The starting design is a nanobody against putative defensin-like protein 237 from Arabidopsis thaliana. Its CDR3 runs along a target strand, with CDR2 holding a neighbouring patch. All structures and binding outcomes here are computed, not measured.

Target: QAKKKRCPIGLHTYGKCGTDRAKFCFSEIESKLSFSKQVLNTISSCRCDDDRQGNKDLYWCQCDRREGRPCPAN

Starting nanobody: EVQLVESGGRLVRTGGSLRLSCAASGYTFDFHAMGWFRQAPGKEREVVAAINWLGEVLWYADSVKGRFTISRDNAKNTVYLQMNSLKPEDTAVYYCARNRNMFSISLDPPEYDYWGQGTQVTVSS

Structure prediction before any mutation:
Amino acid sequence: QAKKKRCPIGLHTYGKCGTDRAKFCFSEIESKLSFSKQVLNTISSCRCDDDRQGNKDLYWCQCDRREGRPCPAN
Amino acid sequence: EVQLVESGGRLVRTGGSLRLSCAASGYTFDFHAMGWFRQAPGKEREVVAAINWLGEVLWYADSVKGRFTISRDNAKNTVYLQMNSLKPEDTAVYYCARNRNMFSISLDPPEYDYWGQGTQVTVSS
């Protein structure tokens, strides 16, 4: 019986992921976004992907959740 | 057709409050993050606040933290911006925008694929 995927939390903004991508992503989510401690405690793992566009450095930060609303089905 | 219609902008005095609304239609509102942007004359459009699909996760520009609150009512397909302690530097046209992404908040305007017509907020001394 497959478990439903919990919808992640993400941030897309200016900067670079660096070398410790998971730690950077969690720090950015925690410091830049506003949410309850209950939501924070659901975060299980994070990843970061660089998104350089010309002279603009951006990144995609995405953190999975242990609990929360399931993603809508496709 | 996707439509976003802002309302609520008007002239207010410094220190006043104002609530903007953005009515959305033509798509599954719950499947998109949303943002409020503003543009003052002669300036580039800037992100003011953003909210993820369920309203659990928010973002605010430093210039408005503690004064502005973004919220959404998915049953009414509406996103709001409550603006308190208004200052003359808040004077701008305010735009509601739909993020093409559902979960992620983006601070980069090209990530927003549909925009409202704007509503003028003017804060007098």
């Amino acid at each position: 019986q497959a478990k439903k995927k919990r919808c992640p939390i993400g941030l897309h903004t200016y900067g670079k992921c660096g070398t410790d991508r998971a730690k950077f992503c969690f720090s950015e989510i925690e410091s830049k976004l506003s949410f309850s401690k209950q939501v924070l405690n659901t975060i299980s793992s994070c990843r970061c992907d660089d998104d350089r566009q010309g002279n603009k450095d951006l990144y995609w930060c995405q953190c999975d959740r242990r609990e929360g609303r399931p993603c809508p089905a496709n | 057709e996707v439509q976003l219609v802002e309302s609520g902008g008007r002239l207010v005095r410094t220190g006043g409050s104002l609530r903007l609304s953005c009515a959305a239609s033509g798509y599954t509102f719950d499947f998109h993050a949303m943002g409020w942007f503003r543009q003052a004359p002669g300036k580039e459009r800037e992100v003011v606040a953003a909210i993820n699909w369920l309203g659990e996760v928010l973002w605010y520009a430093d210039s408005v933290k503690g004064r502005f609150t973004i919220s959404r009512d998915n049953a009414k397909n509406t996103v709001y911006l409550q603006m308190n302690s208004l200052k003359p530097e808040d004077t701008a046209v305010y735009y509601c925008a739909r993020n093409r992404n559902m979960f992620s908040i983006s601070l980069d305007p090209p990530e927003y694929d549909y925009w409202g017509q704007g509503t003028q907020v003017t804060v007098s001394s």

Numbering is sequential along each chain, rather than by an antibody scheme. Binder I105 and L107 form backbone hydrogen bonds with the target strand spanning G10 to H12. In CDR2, V57 rests against target I9, L33 and F35, while E56 forms a salt bridge with target R65. Mutations are always in the binder, and each variant builds on the running best.

## F31W/S106H

F31 lies against target P72, and S106 hydrogen-bonds to target H12. What happens when both grow?

Prediction: A large loss, with no reliable placement of the binder. Histidine may crowd target H12, but either mutation could be responsible.

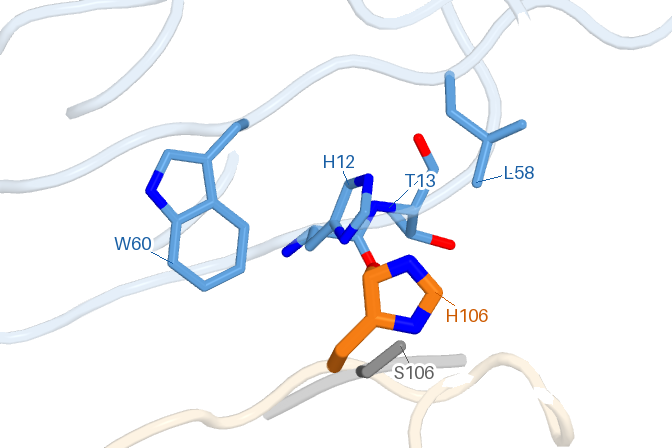
S106H near target H12 and W60, with the old side chain gray, the new one orange and target residues blue. The close-ups each come from a single predicted structure, whose polar contacts are dashed; a bond that most other predictions lack is treated as absent in the text.

## F31D/H32Y/L54D/E111Q

F31, L54 and E111 touch target P72, R69 and W60 respectively, while H32 has no steady partner. How does changing all four fare?

Prediction: A slight gain makes this the running best. D31 and D54 only graze the target, Y32 stays unengaged, and Q111 still meets target W60. Binder F103 gains a backbone hydrogen bond to target G10, which may help, though no single mutation can be credited.

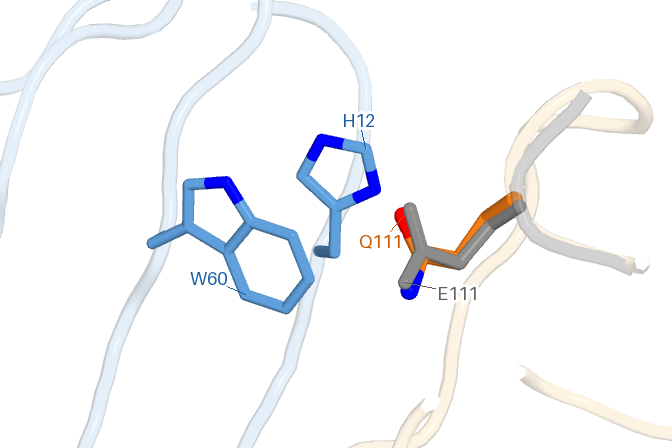
E111Q beside target H12 and W60.

## L107F

L107 leans on target T13 and bonds to the H12 backbone. Does an aromatic ring suit this spot?

Prediction: The variant underperforms in silico. F107 keeps the bond and touches target L11 and T13, but neighbouring D108 loses its hold on target Y14. The ring probably disturbs the loop's fit.

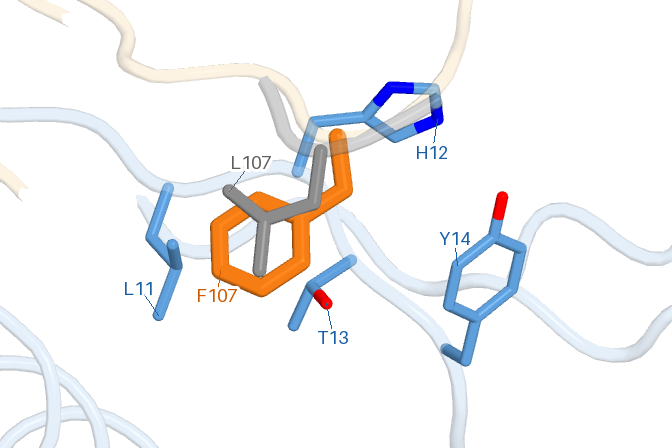
L107F along target L11 to Y14.

## S104I/D108I

S104 touches target G10 and W60. D108 meets target L58, hydrogen-bonds to Y14 and forms a salt bridge with K56. What do two isoleucines do?

Prediction: Modelled affinity is higher, and both carry forward. I104 adds target L11 and H12, while I108 trades its polar bonds for contact along target H12, T13, Y14 and L58. Burying more nonpolar surface against the strand plausibly helps.

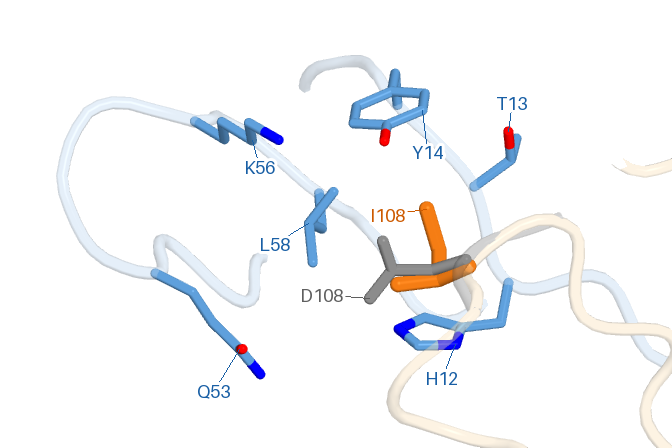
D108I among target H12, Y14, K56 and L58.

## V57S/M102L/I104S/S106L

V57 sits on the target's I9 patch, M102 on its C71 and P72, I104 on its strand, and S106 bonds to its H12. Can polar and greasy side chains be redistributed?

Prediction: Binding is far less likely, by the model, and no dependable pose emerges. Lost hydrophobic contact and the missing S106 hydroxyl are both possible causes.

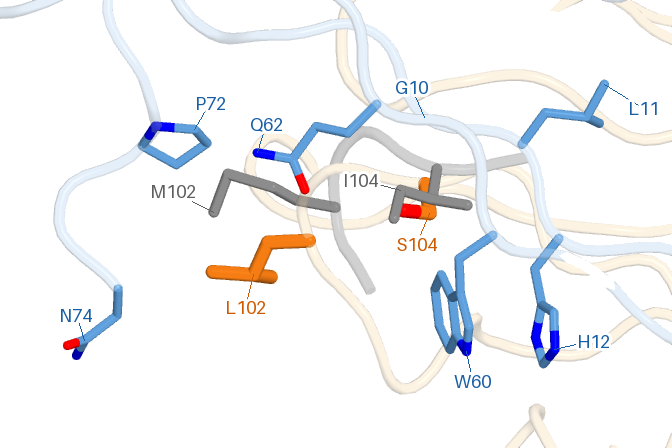
I104S and M102L with target G10, H12, W60 and P72.

## M102L/S106A/L107W/Q111F

M102 touches target C71 and P72, S106 target H12, L107 target L11 and T13, and Q111 target W60. What about a more hydrophobic CDR3?

Prediction: Computed affinity falls sharply. L102 and W107 keep their partners and F111 adds target H12, but A106 cannot make serine's hydrogen bond. A salt bridge from binder D54 to target R69 also goes. The lost hydroxyl and the bulk at 107 are likely contributors.

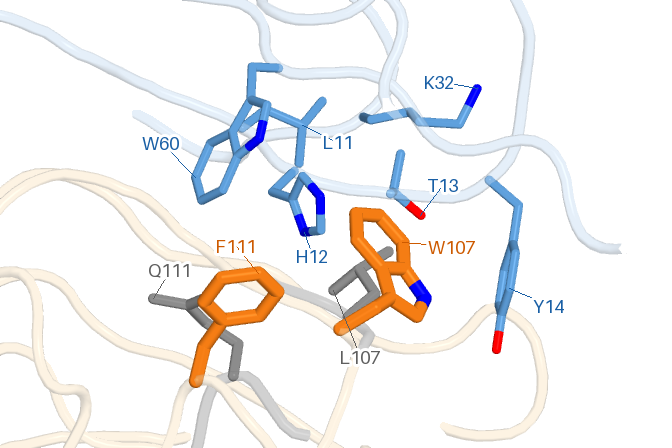
L107W and Q111F around target L11, H12, T13 and W60.

## L58T/L107P

Binder L58 and L107 make backbone hydrogen bonds to target S34 and H12 respectively. How do threonine and proline compare?

Prediction: A loss. T58 preserves its bond, but P107 retains only contact with target T13. Proline has no backbone NH to donate, which probably weakens the strand pairing.

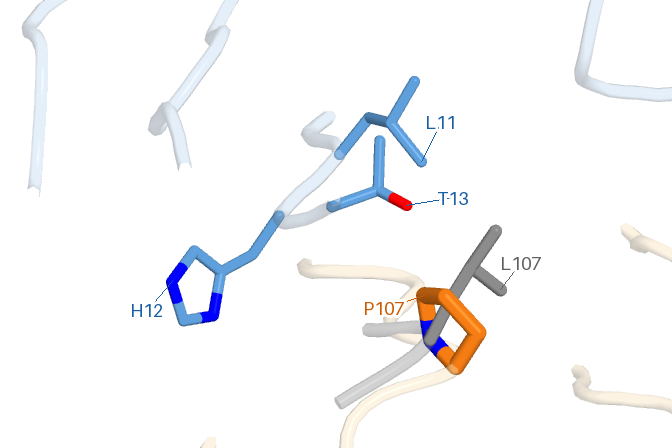
L107P beside target L11, H12 and T13.

## D30S

D30 only brushes target P72. Does its charge matter?

Prediction: Essentially no change. S30 is just as peripheral, which likely explains the indifference.

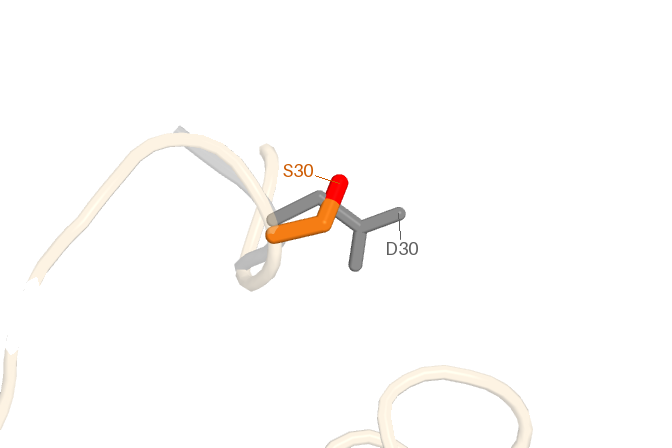
D30S, with no target residue close enough to draw.

## V57F/M102L

V57 contacts target I9, L33 and F35, and M102 contacts target C71 and P72. What follows from phenylalanine and leucine here?

Prediction: The variant ties with the running best. F57 leaves target L33 and reaches V39, I43 and R65, while L102 keeps methionine's partners. The patch seems to accept a ring without rewarding it.

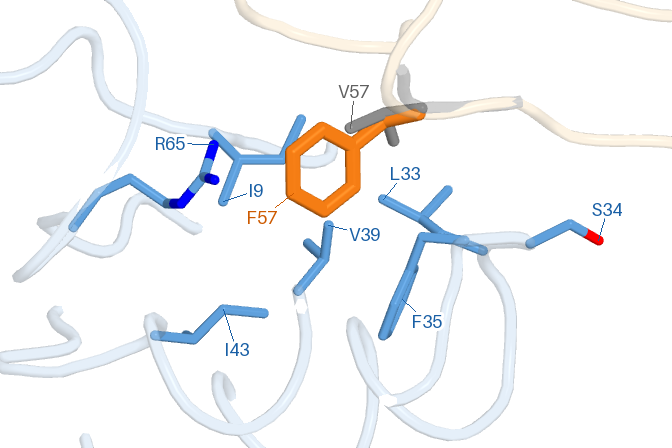
V57F among target I9, L33, F35, V39, I43 and R65.

## L58T/I108P

Binder L58 bonds to the backbone of target S34, and I108 covers target H12 to Y14 and L58. How do threonine and proline fare in these places?

Prediction: Modelled affinity holds steady. T58 keeps its bond, and P108 gives up only target T13. Unlike 107, position 108 has no backbone bond to the target to lose, which may be why proline fits.

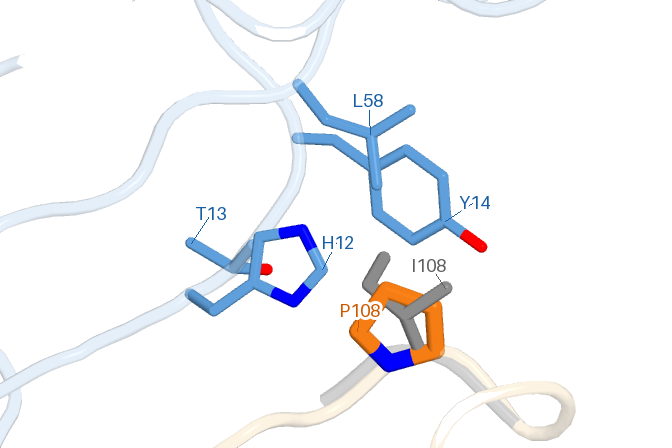
I108P near target H12, T13, Y14 and L58.

## V57I/Q111I

V57 occupies the target's I9 patch, and Q111 rests on its W60. What does isoleucine bring to each?

Prediction: Neither gain nor loss. I57 keeps the same partners, and I111 picks up target H12 as I104 lets go of it, perhaps an even exchange.

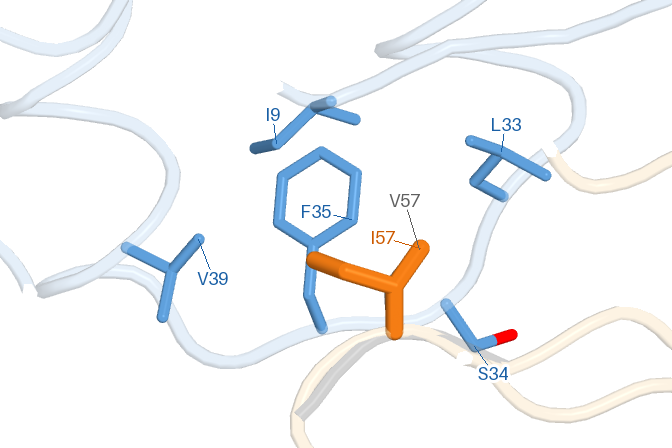
V57I against target I9, L33 and F35.

## F103I/I108V

F103 touches target C7, P8 and Q62 and bonds to the G10 backbone, while I108 lies by target Y14. What if both shrink?

Prediction: Performance in silico is about level. I103 meets target C7, P8 and C71, and V108 keeps all its partners. Backbone bonds to target G10 disappear, so the contacts do not readily explain the tie.

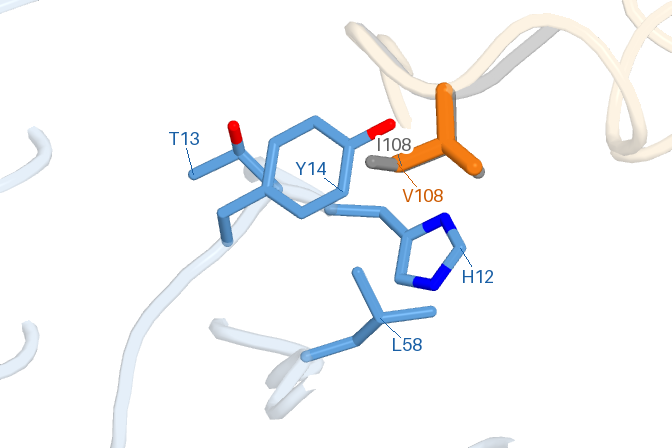
I108V beside target H12, T13, Y14 and L58.

## L58T/F103V/S106G/I108E

Binder L58 bonds to target S34 and S106 to target H12, while F103 and I108 lie by target P8 and Y14 respectively. How does this combination do?

Prediction: Expected affinity is lower. T58 keeps its bond, V103 retains only target C7 and P8, G106 scarcely reaches target H12, and E108 hydrogen-bonds to target Y14. Thinner CDR3 contact, again without the S106 hydroxyl, is a plausible cause.

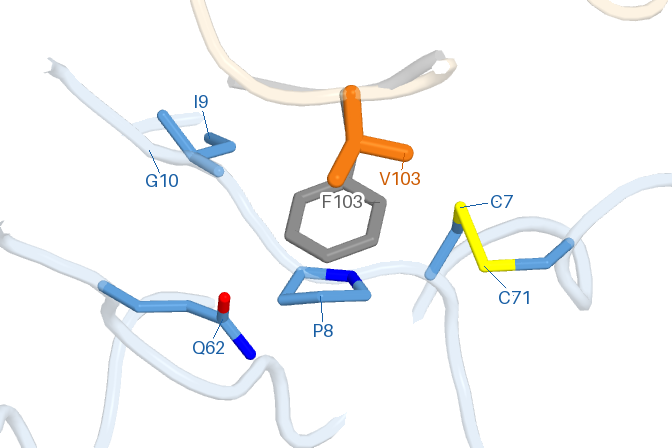
F103V near target C7, P8, G10 and Q62.

## M102I/I104A

M102 sits against target C71 and P72, and I104 spans target G10 to H12 and W60. What comes of branching one and trimming the other?

Prediction: Little changes. I102 adds target N74, while A104 keeps just target G10 and W60. A large side chain at 104 seems dispensable, unless I102 compensates.

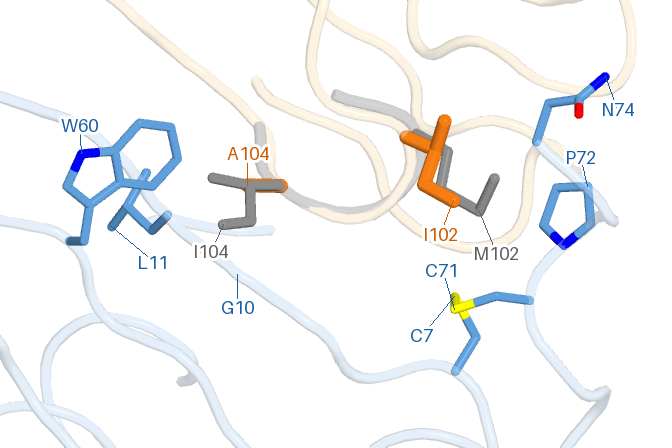
I104A and M102I with target G10, W60, C71, P72 and N74.

## D31Y/I108S

D31 skims target P72, and I108 covers target H12 to Y14 and L58. What do tyrosine and serine change?

Prediction: Binding is about as likely as before, by the model. Y31 settles on target P72, and S108 swaps its packing for a hydrogen bond to target Q53. Both sites may be permissive, or the effects may cancel.

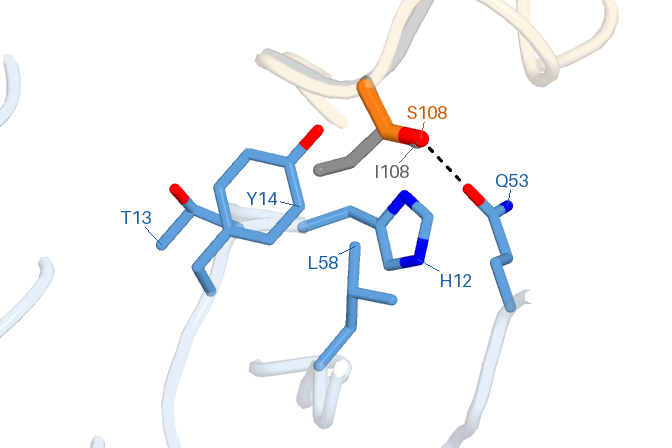
I108S among target Y14, Q53 and L58.

## I108D

I108 offers nonpolar contact to target H12, T13, Y14 and L58. What if the starting aspartate returns alone?

Prediction: Computed affinity is about the same. D108 restores the hydrogen bond to target Y14 and the salt bridge to K56. This suggests S104I supplied most of the earlier paired gain, perhaps by replacing a polar side chain, since alanine also appears tolerated there.

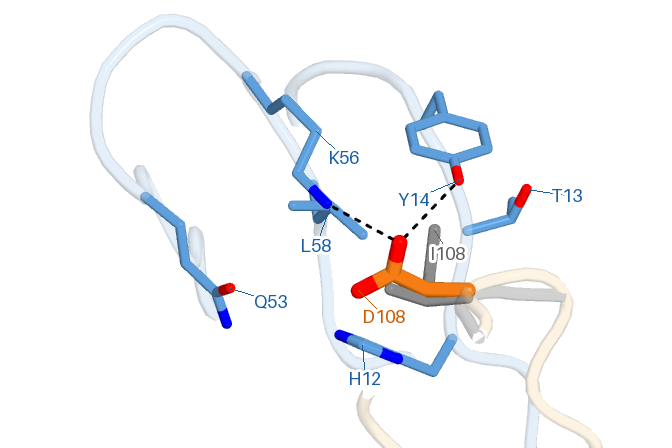
I108D with target H12, Y14, K56 and L58.

## M102N

M102 rests on target C71 and P72. How does a shorter, polar amide compare?

Prediction: It outperforms in silico and becomes the running best. N102 keeps both partners, while D31 gains contact with target P72 and F103 with target C71. Asparagine may suit this loop edge better than a greasy side chain, but similar shifts occur in neutral variants, so the contacts leave the gain unexplained.

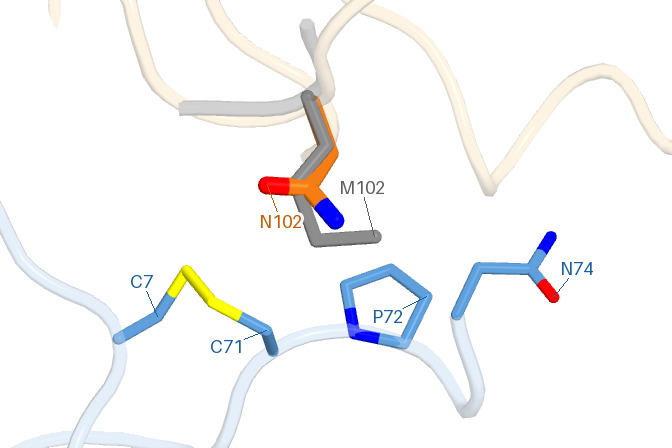
M102N beside target C7, C71, P72 and N74.

## What this target wants

The best design overall carries F31D/H32Y/L54D/M102N/S104I/D108I/E111Q. Its interface is confidently modelled, and its predicted affinity is far higher than the start's.

Final nanobody: EVQLVESGGRLVRTGGSLRLSCAASGYTFDDYAMGWFRQAPGKEREVVAAINWDGEVLWYADSVKGRFTISRDNAKNTVYLQMNSLKPEDTAVYYCARNRNNFIISLIPPQYDYWGQGTQVTVSS

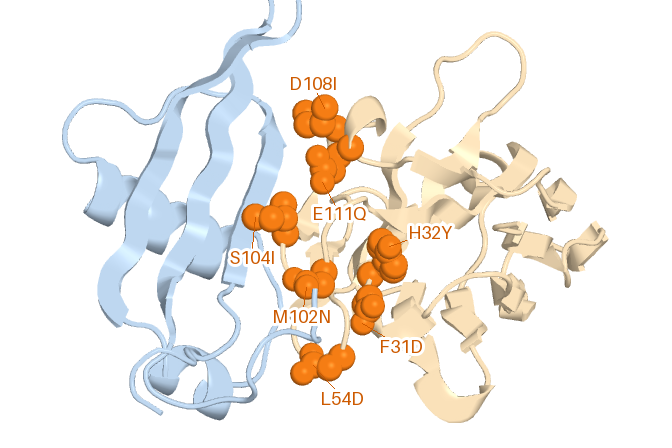
The final complex, with the target pale blue, the binder pale orange and side chains that differ from the start as orange spheres.

The predictions favor a CDR3 paired with the target's G10 to H12 strand through the backbones of I105 and L107. They favor serine at 106, hydrogen-bonded to target H12: every variant replacing it loses, although none changes it alone. Leucine suits 107, a nonpolar residue appears to suit 104, and asparagine beats methionine at 102.

CDR2 supports this core with a hydrophobic residue at 57, a backbone bond from 58, and salt bridges from D54 and E56 to target R69 and R65. Binder positions 30, 31, 108 and 111 appear more forgiving. By the model, the changes to avoid are aromatic rings or proline at 107 and removal of the hydroxyl at 106.